The binder, a nanobody (VHH), covers a helical face of a four-helix bundle protein from the PVC group of bacteria. This surface combines small and hydrophobic side chains with several glutamates. All structures and binding outcomes described here are computational predictions, not measurements.

Target sequence: MTSPHFHHEKLTAYQRAIEFVAWVEGVNQEITGRSAAKEQLDRASTSILLNLAEGNGKRSAADRRRFFDIARGSAVECAACLDVFVAKNLITRERAREGKAILHEAVAMISGLISHFSTKIGEDAEGYGLAEFGDKETREGDKKQDSIRP

Starting nanobody sequence: QVQLVESGGGLVQPGGSLRLSCAASGSIFSLAGHGWYRQAPGKQRELVAHIFASGRTDYADSVKGRFTISRDNAKNTVYLQMNSLKPEDTAVYYCNEFVITVDLARRTVTIRRASWGQGTQVTVSS

Predicted starting complex, target first:
């Protein structure tokens, strides 16, 4: 098994999440007053960081994937929060597109991490003997080739 | 504790160029992200550009292709190169510094933002 590029993917996904949190902070400087919408976005955006960091610290592929799944869910929640911001006239559609572009990149990288550790979970299950009797050969699970590189 | 001093503003004709500087003191500059903001009279402060600790940059649509943010870690200075200036770019320009810290033991994310400086005036007029 060779996966040298996955170390960089974990680092890159965390960096993109940091950049999104920084973007949220910048937008919050443009919005006057308190609101439940700002609080929800702050919680969801920081949840991405916390779950990526936690998953990165786990040993098993299953635990890593679980936290990365939560991080991805939080990123989707952030996108919805930006839609609420637009609907409440807190930011423009154009401003929201800027944030969603950062989120889209982060989600793509988190999805790559999830896919990677789902393959390792499958390999672990086959090696453990839970899949079937008389295991013949470890199959390469997924092709991760992307026609467009970041 | 972090102090930011903007400079390099002035009066320039449309189509001209200026380079703004932001000197930071009291910070671990290379671990921080930085941004430029601007505020025209009667308007809210708006983000112009970010440079993240990673070195990636991001720009408001209104300035893409005309403005470039950069930094010199040895001099603890952030720059904003402004080309093809328009009257709509007239504003007081401010820089800012931010550090994002993750504390897993407490499960917290802290964003520390420097106090705003005095800014530097940019006026684009015939």
């Amino acid at each position: 098994m060779t996966s040298p590029h996955f170390h960089h993917e974990k680092l890159t996904a965390y960096q993109r999440a940091i950049e999104f949190v920084a973007w949220v902070e910048g937008v919050n400087q443009e919005i006057t007053g308190r609101s439940a919408a700002k609080e929800q976005l702050d919680r969801a955006s920081t949840s991405i960081l916390l779950n990526l960091a936690e998953g990165n610290g786990k040993r098993s592929a299953a635990d890593r994937r679980r936290f990365f799944d939560i991080a991805r869910g939080s990123a989707v929640e952030c996108a919805a929060c930006l839609d609420v911001f637009v609907a409440k006239n807190l930011i423009t559609r154009e401003r929201a597109r800027e944030g969603k572009a950062i989120l889209h990149e982060a989600v793509a990288m988190i999805s790559g991490l999830i896919s990677h550790f789902s393959t390792k979970i499958g390999e672990d299950a086959e090696g453990y003997g839970l899949a079937e009797f008389g295991d013949k050969e470890t199959r390469e699970g997924d092709k991760k080739q992307d026609s467009i590189r970041p | 504790q972090v102090q930011l001093v903007e400079s390099g503003g002035g009066l320039v004709q449309p189509g001209g160029s200026l380079r703004l500087s932001c000197a930071a003191s009291g910070s671990i500059f290379s671990l921080a992200g930085h941004g430029w903001y601007r505020q025209a009279p009667g308007k809210q402060r708006e983000l112009v550009a970010h440079i993240f600790a990673s070195g990636r940059t991001d720009y408001a649509d209104s300035v893409k292709g005309r403005f470039t943010i950069s930094r010199d870690n040895a001099k603890n200075t952030v720059y904003l190169q402004m080309n093809s200036l328009k009257p709509e770019d007239t504003a007081v320009y401010y820089c800012n510094e931010f550090v994002i810290t993750v504390d897993l033991a407490r499960r917290t994310v802290t964003i520390r933002r420097a106090s705003w400086g005095q800014g530097t005036q940019v006026t684009v007029s015939s």

Residues are numbered sequentially along each chain, not by an antibody scheme. All mutations are in the binder. Each variant is made from and compared with the reference, the best design so far, which is initially the starting sequence.

Arg56Gln, in CDR2, is predicted to weaken binding. Arg56 forms salt bridges with target Glu19 and Glu105 and lies against target Arg16, despite their like charges. The variant yields no reliable pose, so its contacts are unknown, but neutral glutamine probably cannot replace a cation that spans two carboxylates.

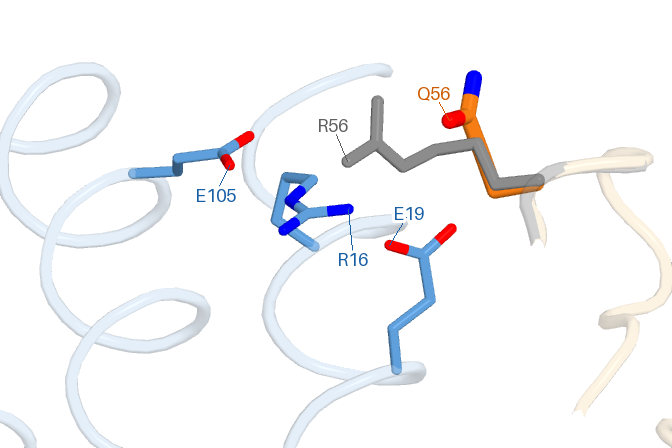
Arg56Gln overlaid on the reference pose near target Arg16, Glu19 and Glu105, with the old side chain gray, the new one orange and target residues blue. Only one of the repeated predictions is pictured each time, with dashes for its possible hydrogen bonds; a bond that most other predictions lack is treated as absent in the text.

Arg107Tyr, in CDR3, gives a much poorer predicted binder. Arg107 pairs with target Glu54, whereas the tyrosine variant cannot be placed on the target with confidence. Losing the salt bridge may contribute, but without a dependable structure the cause remains open.

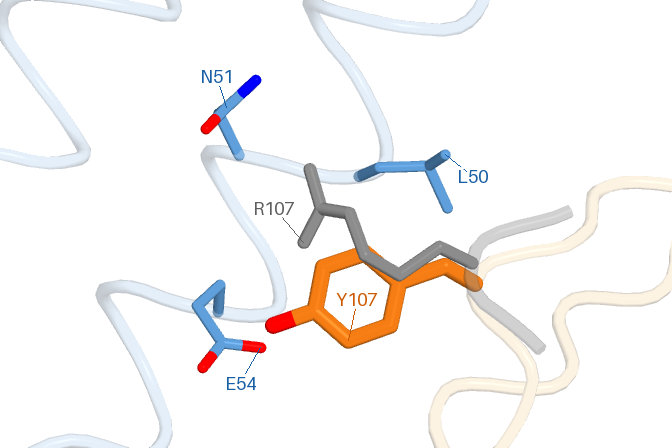
Arg107Tyr with target Leu50, Asn51 and Glu54.

With Ile100Pro, also in CDR3, predicted binding is reduced. Ile100 rests on a hydrophobic patch formed by target Ile18, Val21 and Ala22, of which proline reaches only Ile18. The pose shifts: binder Lys64 gains a salt bridge with target Glu98, and binder Ile111 leaves target Glu25. Proline likely both underfills the patch and constrains the loop backbone.

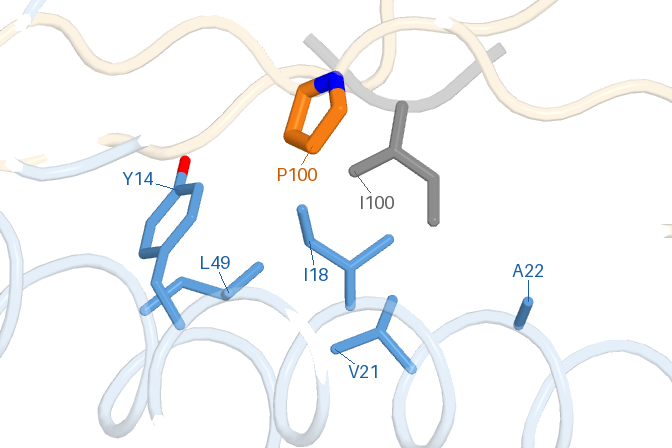
Ile100Pro with target Tyr14, Ile18, Val21, Ala22 and Leu49.

Arg56Pro is predicted to weaken binding greatly, and no trustworthy pose emerges. Like glutamine, proline cannot form the salt bridges to target Glu19 and Glu105. It also lacks a backbone NH and may distort CDR2, which could account for the larger penalty.

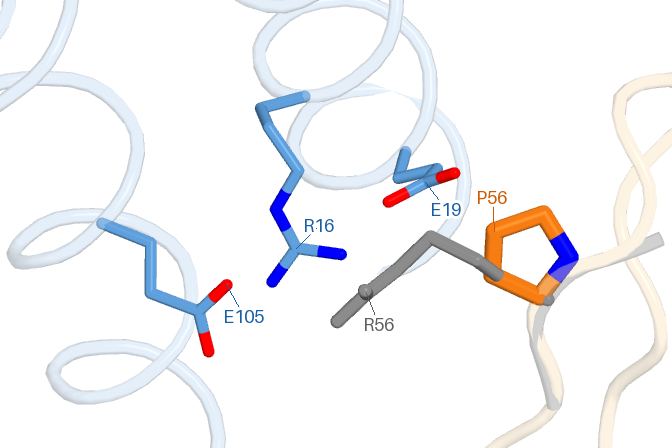
Arg56Pro overlaid on the reference pose near target Arg16, Glu19 and Glu105.

Arg113Thr, in CDR3, is predicted to strengthen binding and becomes the reference. Arg113 forms a salt bridge with target Glu25 and touches target Gln29, while threonine simply lies against Glu25. Binder Ser54 also loses its hydrogen bond to target Glu19. These contacts do not explain the gain, although an exposed salt bridge may repay little of the cost of immobilizing and desolvating arginine.

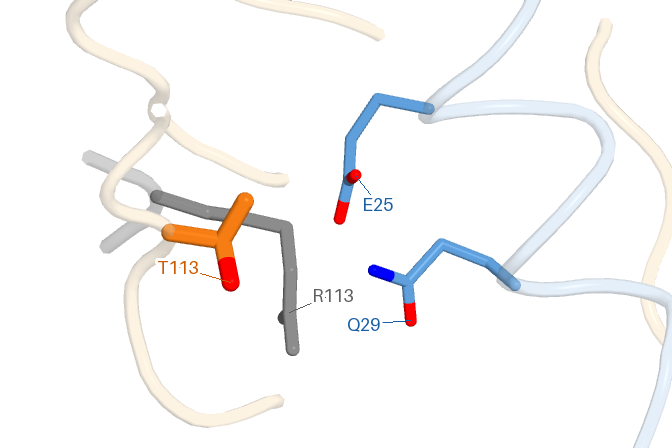
Arg113Thr with target Glu25 and Gln29.

Ile111Ala, in CDR3, reduces predicted binding. Isoleucine contacts target Val21 and Glu25, and alanine retains only Glu25. The Ser54 hydrogen bond to target Glu19 and the Arg56 bridge to target Glu105 reappear, but apparently do not make up for the smaller nonpolar side chain.

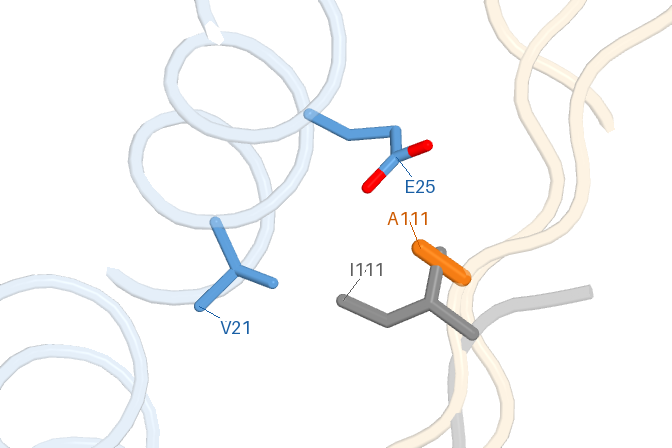
Ile111Ala with target Val21 and Glu25.

Gly33Thr, in CDR1, produces a better predicted binder and is carried forward alongside Arg113Thr. Glycine makes no persistent target contact, whereas threonine sits against target Ala22. Framework Leu47 gains contact with target Arg95, and the Ser54 and Arg56 links to target Glu19 and Glu105, respectively, are restored. The added side chain plausibly fills a gap over the small alanine and may steady the loop.

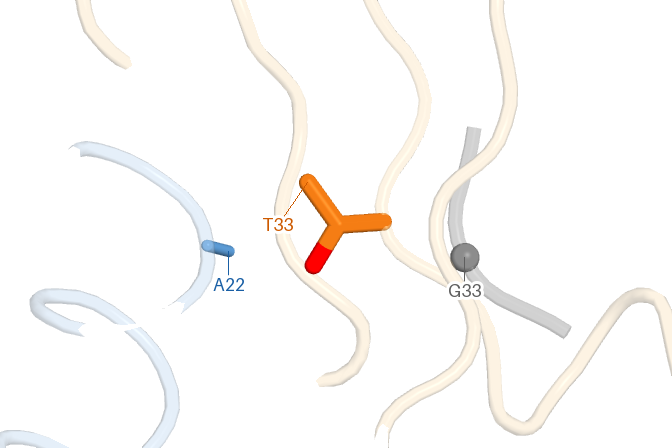
Gly33Thr with target Ala22.

Phe98Leu, in CDR3, leaves predicted binding essentially unchanged, so the reference stands. Phenylalanine spans target Ala22, Glu25, Gly26 and Gln29, while leucine covers only the first two. The hydrogen bond that binder Thr113 makes to target Glu25 in this reference is also lost. Neither that bond nor the ring's extra reach appears essential.

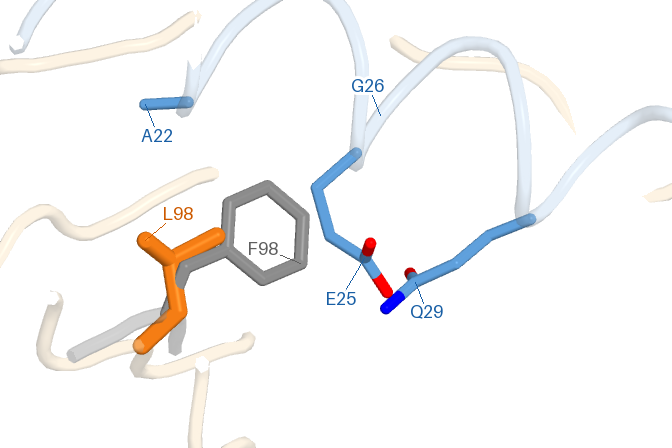
Phe98Leu with target Ala22, Glu25, Gly26 and Gln29.

His50Arg, in CDR2, is a poorer predicted binder. Histidine packs against target Trp23, whereas arginine gives up this contact and approaches target Arg95. Binder Leu47 loses both its contact with Arg95 and its backbone hydrogen bond to target Glu30. Repulsion between the arginines may loosen this edge of the interface, even though binder Asp61 no longer sits near the like-charged target Glu98.

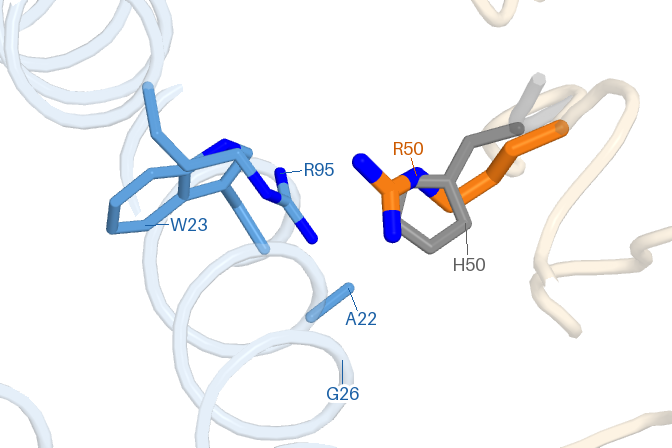
His50Arg with target Ala22, Trp23, Gly26 and Arg95.

After Phe52Tyr, in CDR2, predicted binding is about the same, and phenylalanine is kept. Both rings lie on target Glu19 and Ala22. The hydroxyl seems to be accommodated without finding a useful partner.

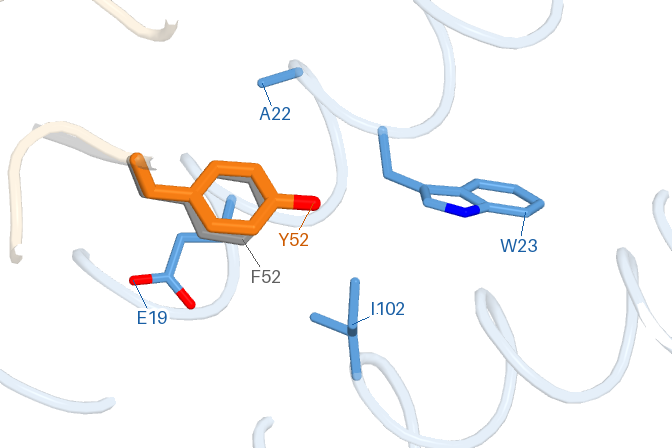
Phe52Tyr with target Glu19, Ala22, Trp23 and Ile102.

Arg107Phe has no appreciable effect on predicted binding and is not adopted. The salt bridge to target Glu54 gives way to contact with target Leu50, so hydrophobic packing may substitute for the ion pair. The bridge is therefore dispensable in this reference. Tyrosine was tested before either threonine was introduced, so its very different outcome could reflect the background, the hydroxyl or both.

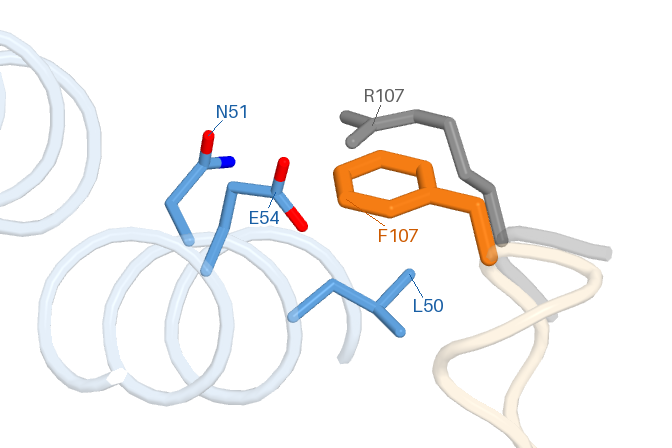
Arg107Phe with target Leu50, Asn51 and Glu54.

Leu104Lys, in CDR3, is a comparable predicted binder, and the reference is retained. Leucine touches target Ala53 and Glu54. Lysine keeps the Ala53 contact, presumably through its aliphatic stem, but forms no salt bridge with the neighboring glutamate.

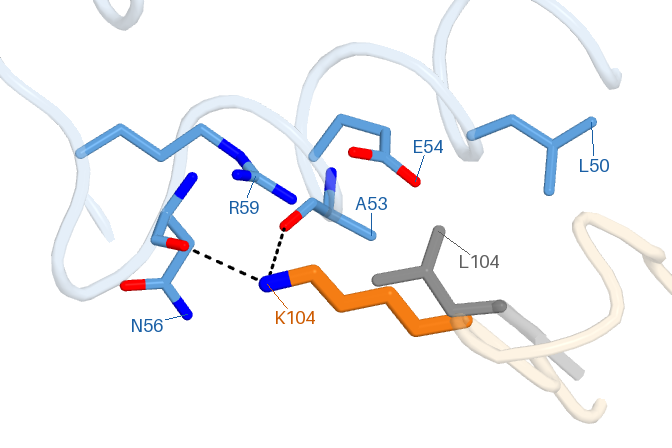
Leu104Lys with target Leu50, Ala53, Glu54, Asn56 and Arg59.

Ile111His is predicted to weaken binding. Histidine holds neither of isoleucine's contacts with target Val21 and Glu25. Binder Phe98 also loses target Gln29, Thr113 its hydrogen bond to target Glu25, and Leu47 its contact with target Arg95. A flat, polar ring seems to fit poorly here and to unsettle other contacts.

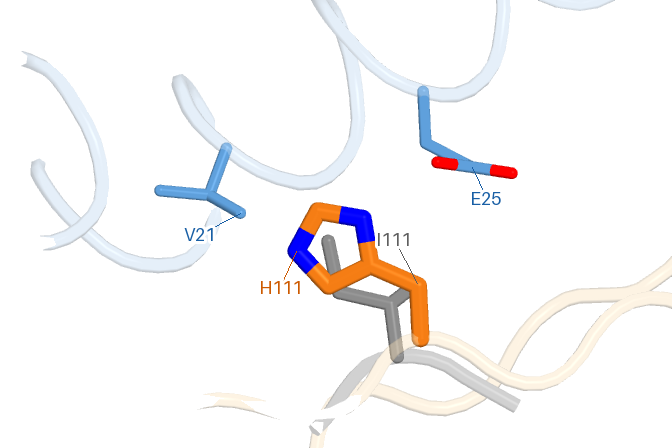
Ile111His with target Val21 and Glu25.

Thr113Leu makes little difference to predicted binding, and threonine stays. The hydrogen bond to target Glu25 is exchanged for packing against target Gln29. Since two chemically different neutral residues perform alike, the earlier gain may owe more to removing arginine than to any specific threonine contact.

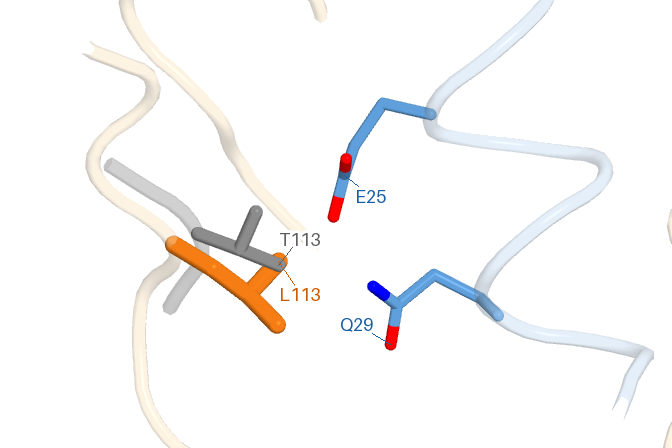
Thr113Leu with target Glu25 and Gln29.

With Thr33Ile, predicted binding holds level and the reference is unchanged. Both residues contact target Ala22, suggesting that a branched side chain matters more than the hydroxyl. Other contacts rearrange with no net benefit. Framework Gln44 and Glu46 meet target Glu30, the latter bringing like charges together, while binder Asp58 moves away from target Glu98. Leu47 loses target Arg95, and Ser54 loses its bond to target Glu19.

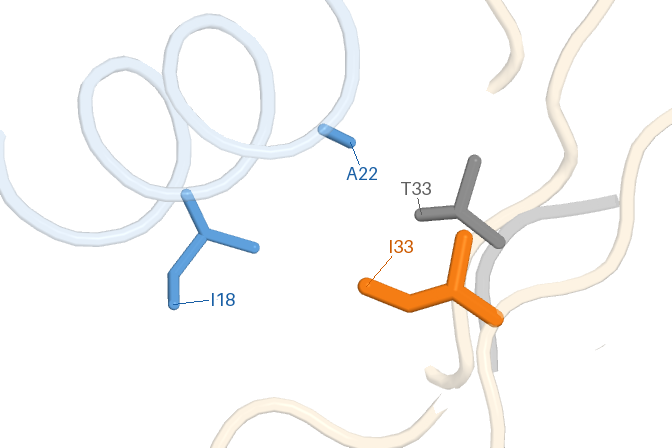
Thr33Ile with target Ile18 and Ala22.

Ser54Arg, in CDR2, neither improves nor reduces predicted binding and is not retained. Serine touches target Gln15 and hydrogen-bonds to target Glu19, whereas arginine keeps only the Gln15 contact. Binder Arg56 also stops packing against target Arg16. The added charge finds no acidic partner, and the serine hydrogen bond appears optional.

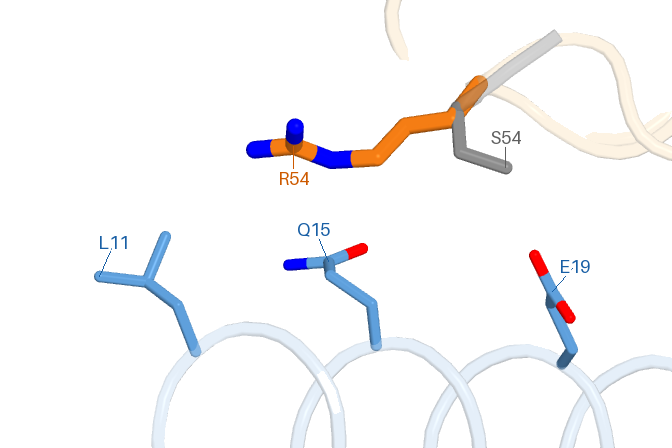
Ser54Arg with target Leu11, Gln15 and Glu19.

Ile111Val leaves predicted binding much as it was, so isoleucine remains. Valine keeps target Glu25 but loses Val21, just as alanine did. The Val21 contact alone therefore cannot explain alanine's penalty. Valine may preserve enough nonpolar bulk, or the extended backbone that β-branched residues favor.

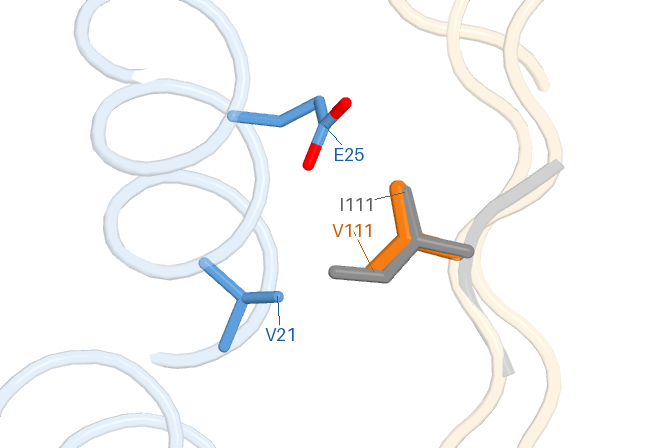
Ile111Val with target Val21 and Glu25.

Ile111Ala, now made in the reference carrying both threonines, again gives a poorer predicted binder. Alanine touches target Glu25 but not Val21, and a new contact between binder Arg107 and target Leu50 does not compensate. The same outcome in two backgrounds supports a preference for a larger aliphatic residue.

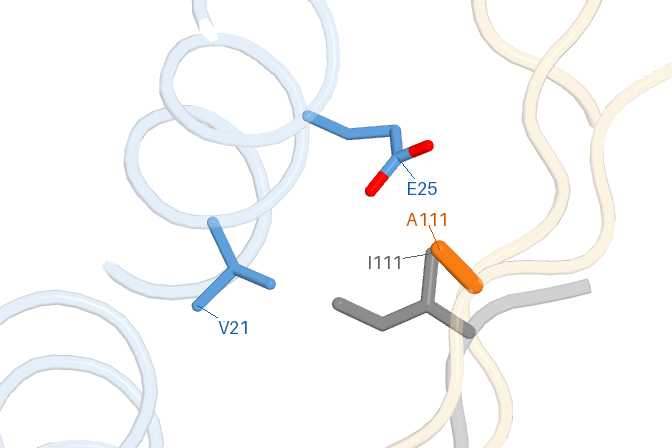
Ile111Ala with target Val21 and Glu25.

The best design overall is Gly33Thr/Arg113Thr. It is a far better predicted binder than the starting nanobody, although its modelled interface is only moderately confident.

Final nanobody sequence: QVQLVESGGGLVQPGGSLRLSCAASGSIFSLATHGWYRQAPGKQRELVAHIFASGRTDYADSVKGRFTISRDNAKNTVYLQMNSLKPEDTAVYYCNEFVITVDLARRTVTIRTASWGQGTQVTVSS

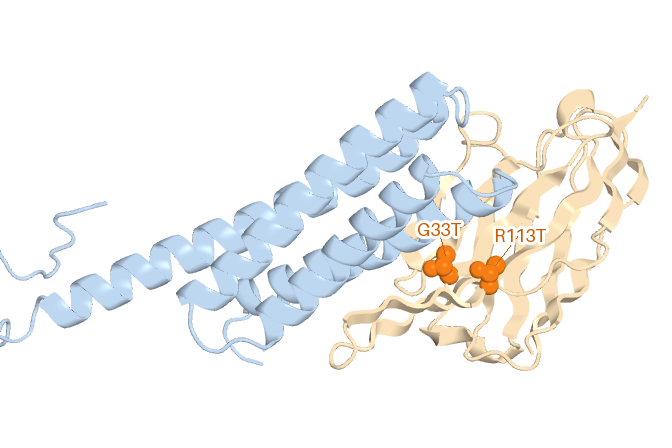
The final complex, with the target pale blue, the binder pale orange and the side chains that differ from the start as orange spheres.

The predictions favor a binder that covers the nonpolar patch at target Ile18, Val21 and Ala22 and pairs a positive charge with target Glu19 and Glu105. The patch is best served by isoleucine at binder position 100, isoleucine or valine at 111, and threonine or isoleucine in place of glycine at 33. Arg56 supplies the charge, and His50 is worth keeping against target Trp23. Binder Val109 covers target Thr46, Leu49 and Leu50, but its importance is untested.

Position 113 favors a neutral residue, threonine or leucine, over arginine. There is latitude for phenylalanine or tyrosine at 52, phenylalanine or leucine at 98, serine or arginine at 54, leucine or lysine at 104, and arginine or phenylalanine at 107. The predictions disfavor glutamine or proline at 56, proline at 100, alanine or histidine at 111, arginine at 50 near target Arg95 and, at least in the starting background, tyrosine at 107. Despite the many glutamates on this face, none of the added positive charges improves predicted binding.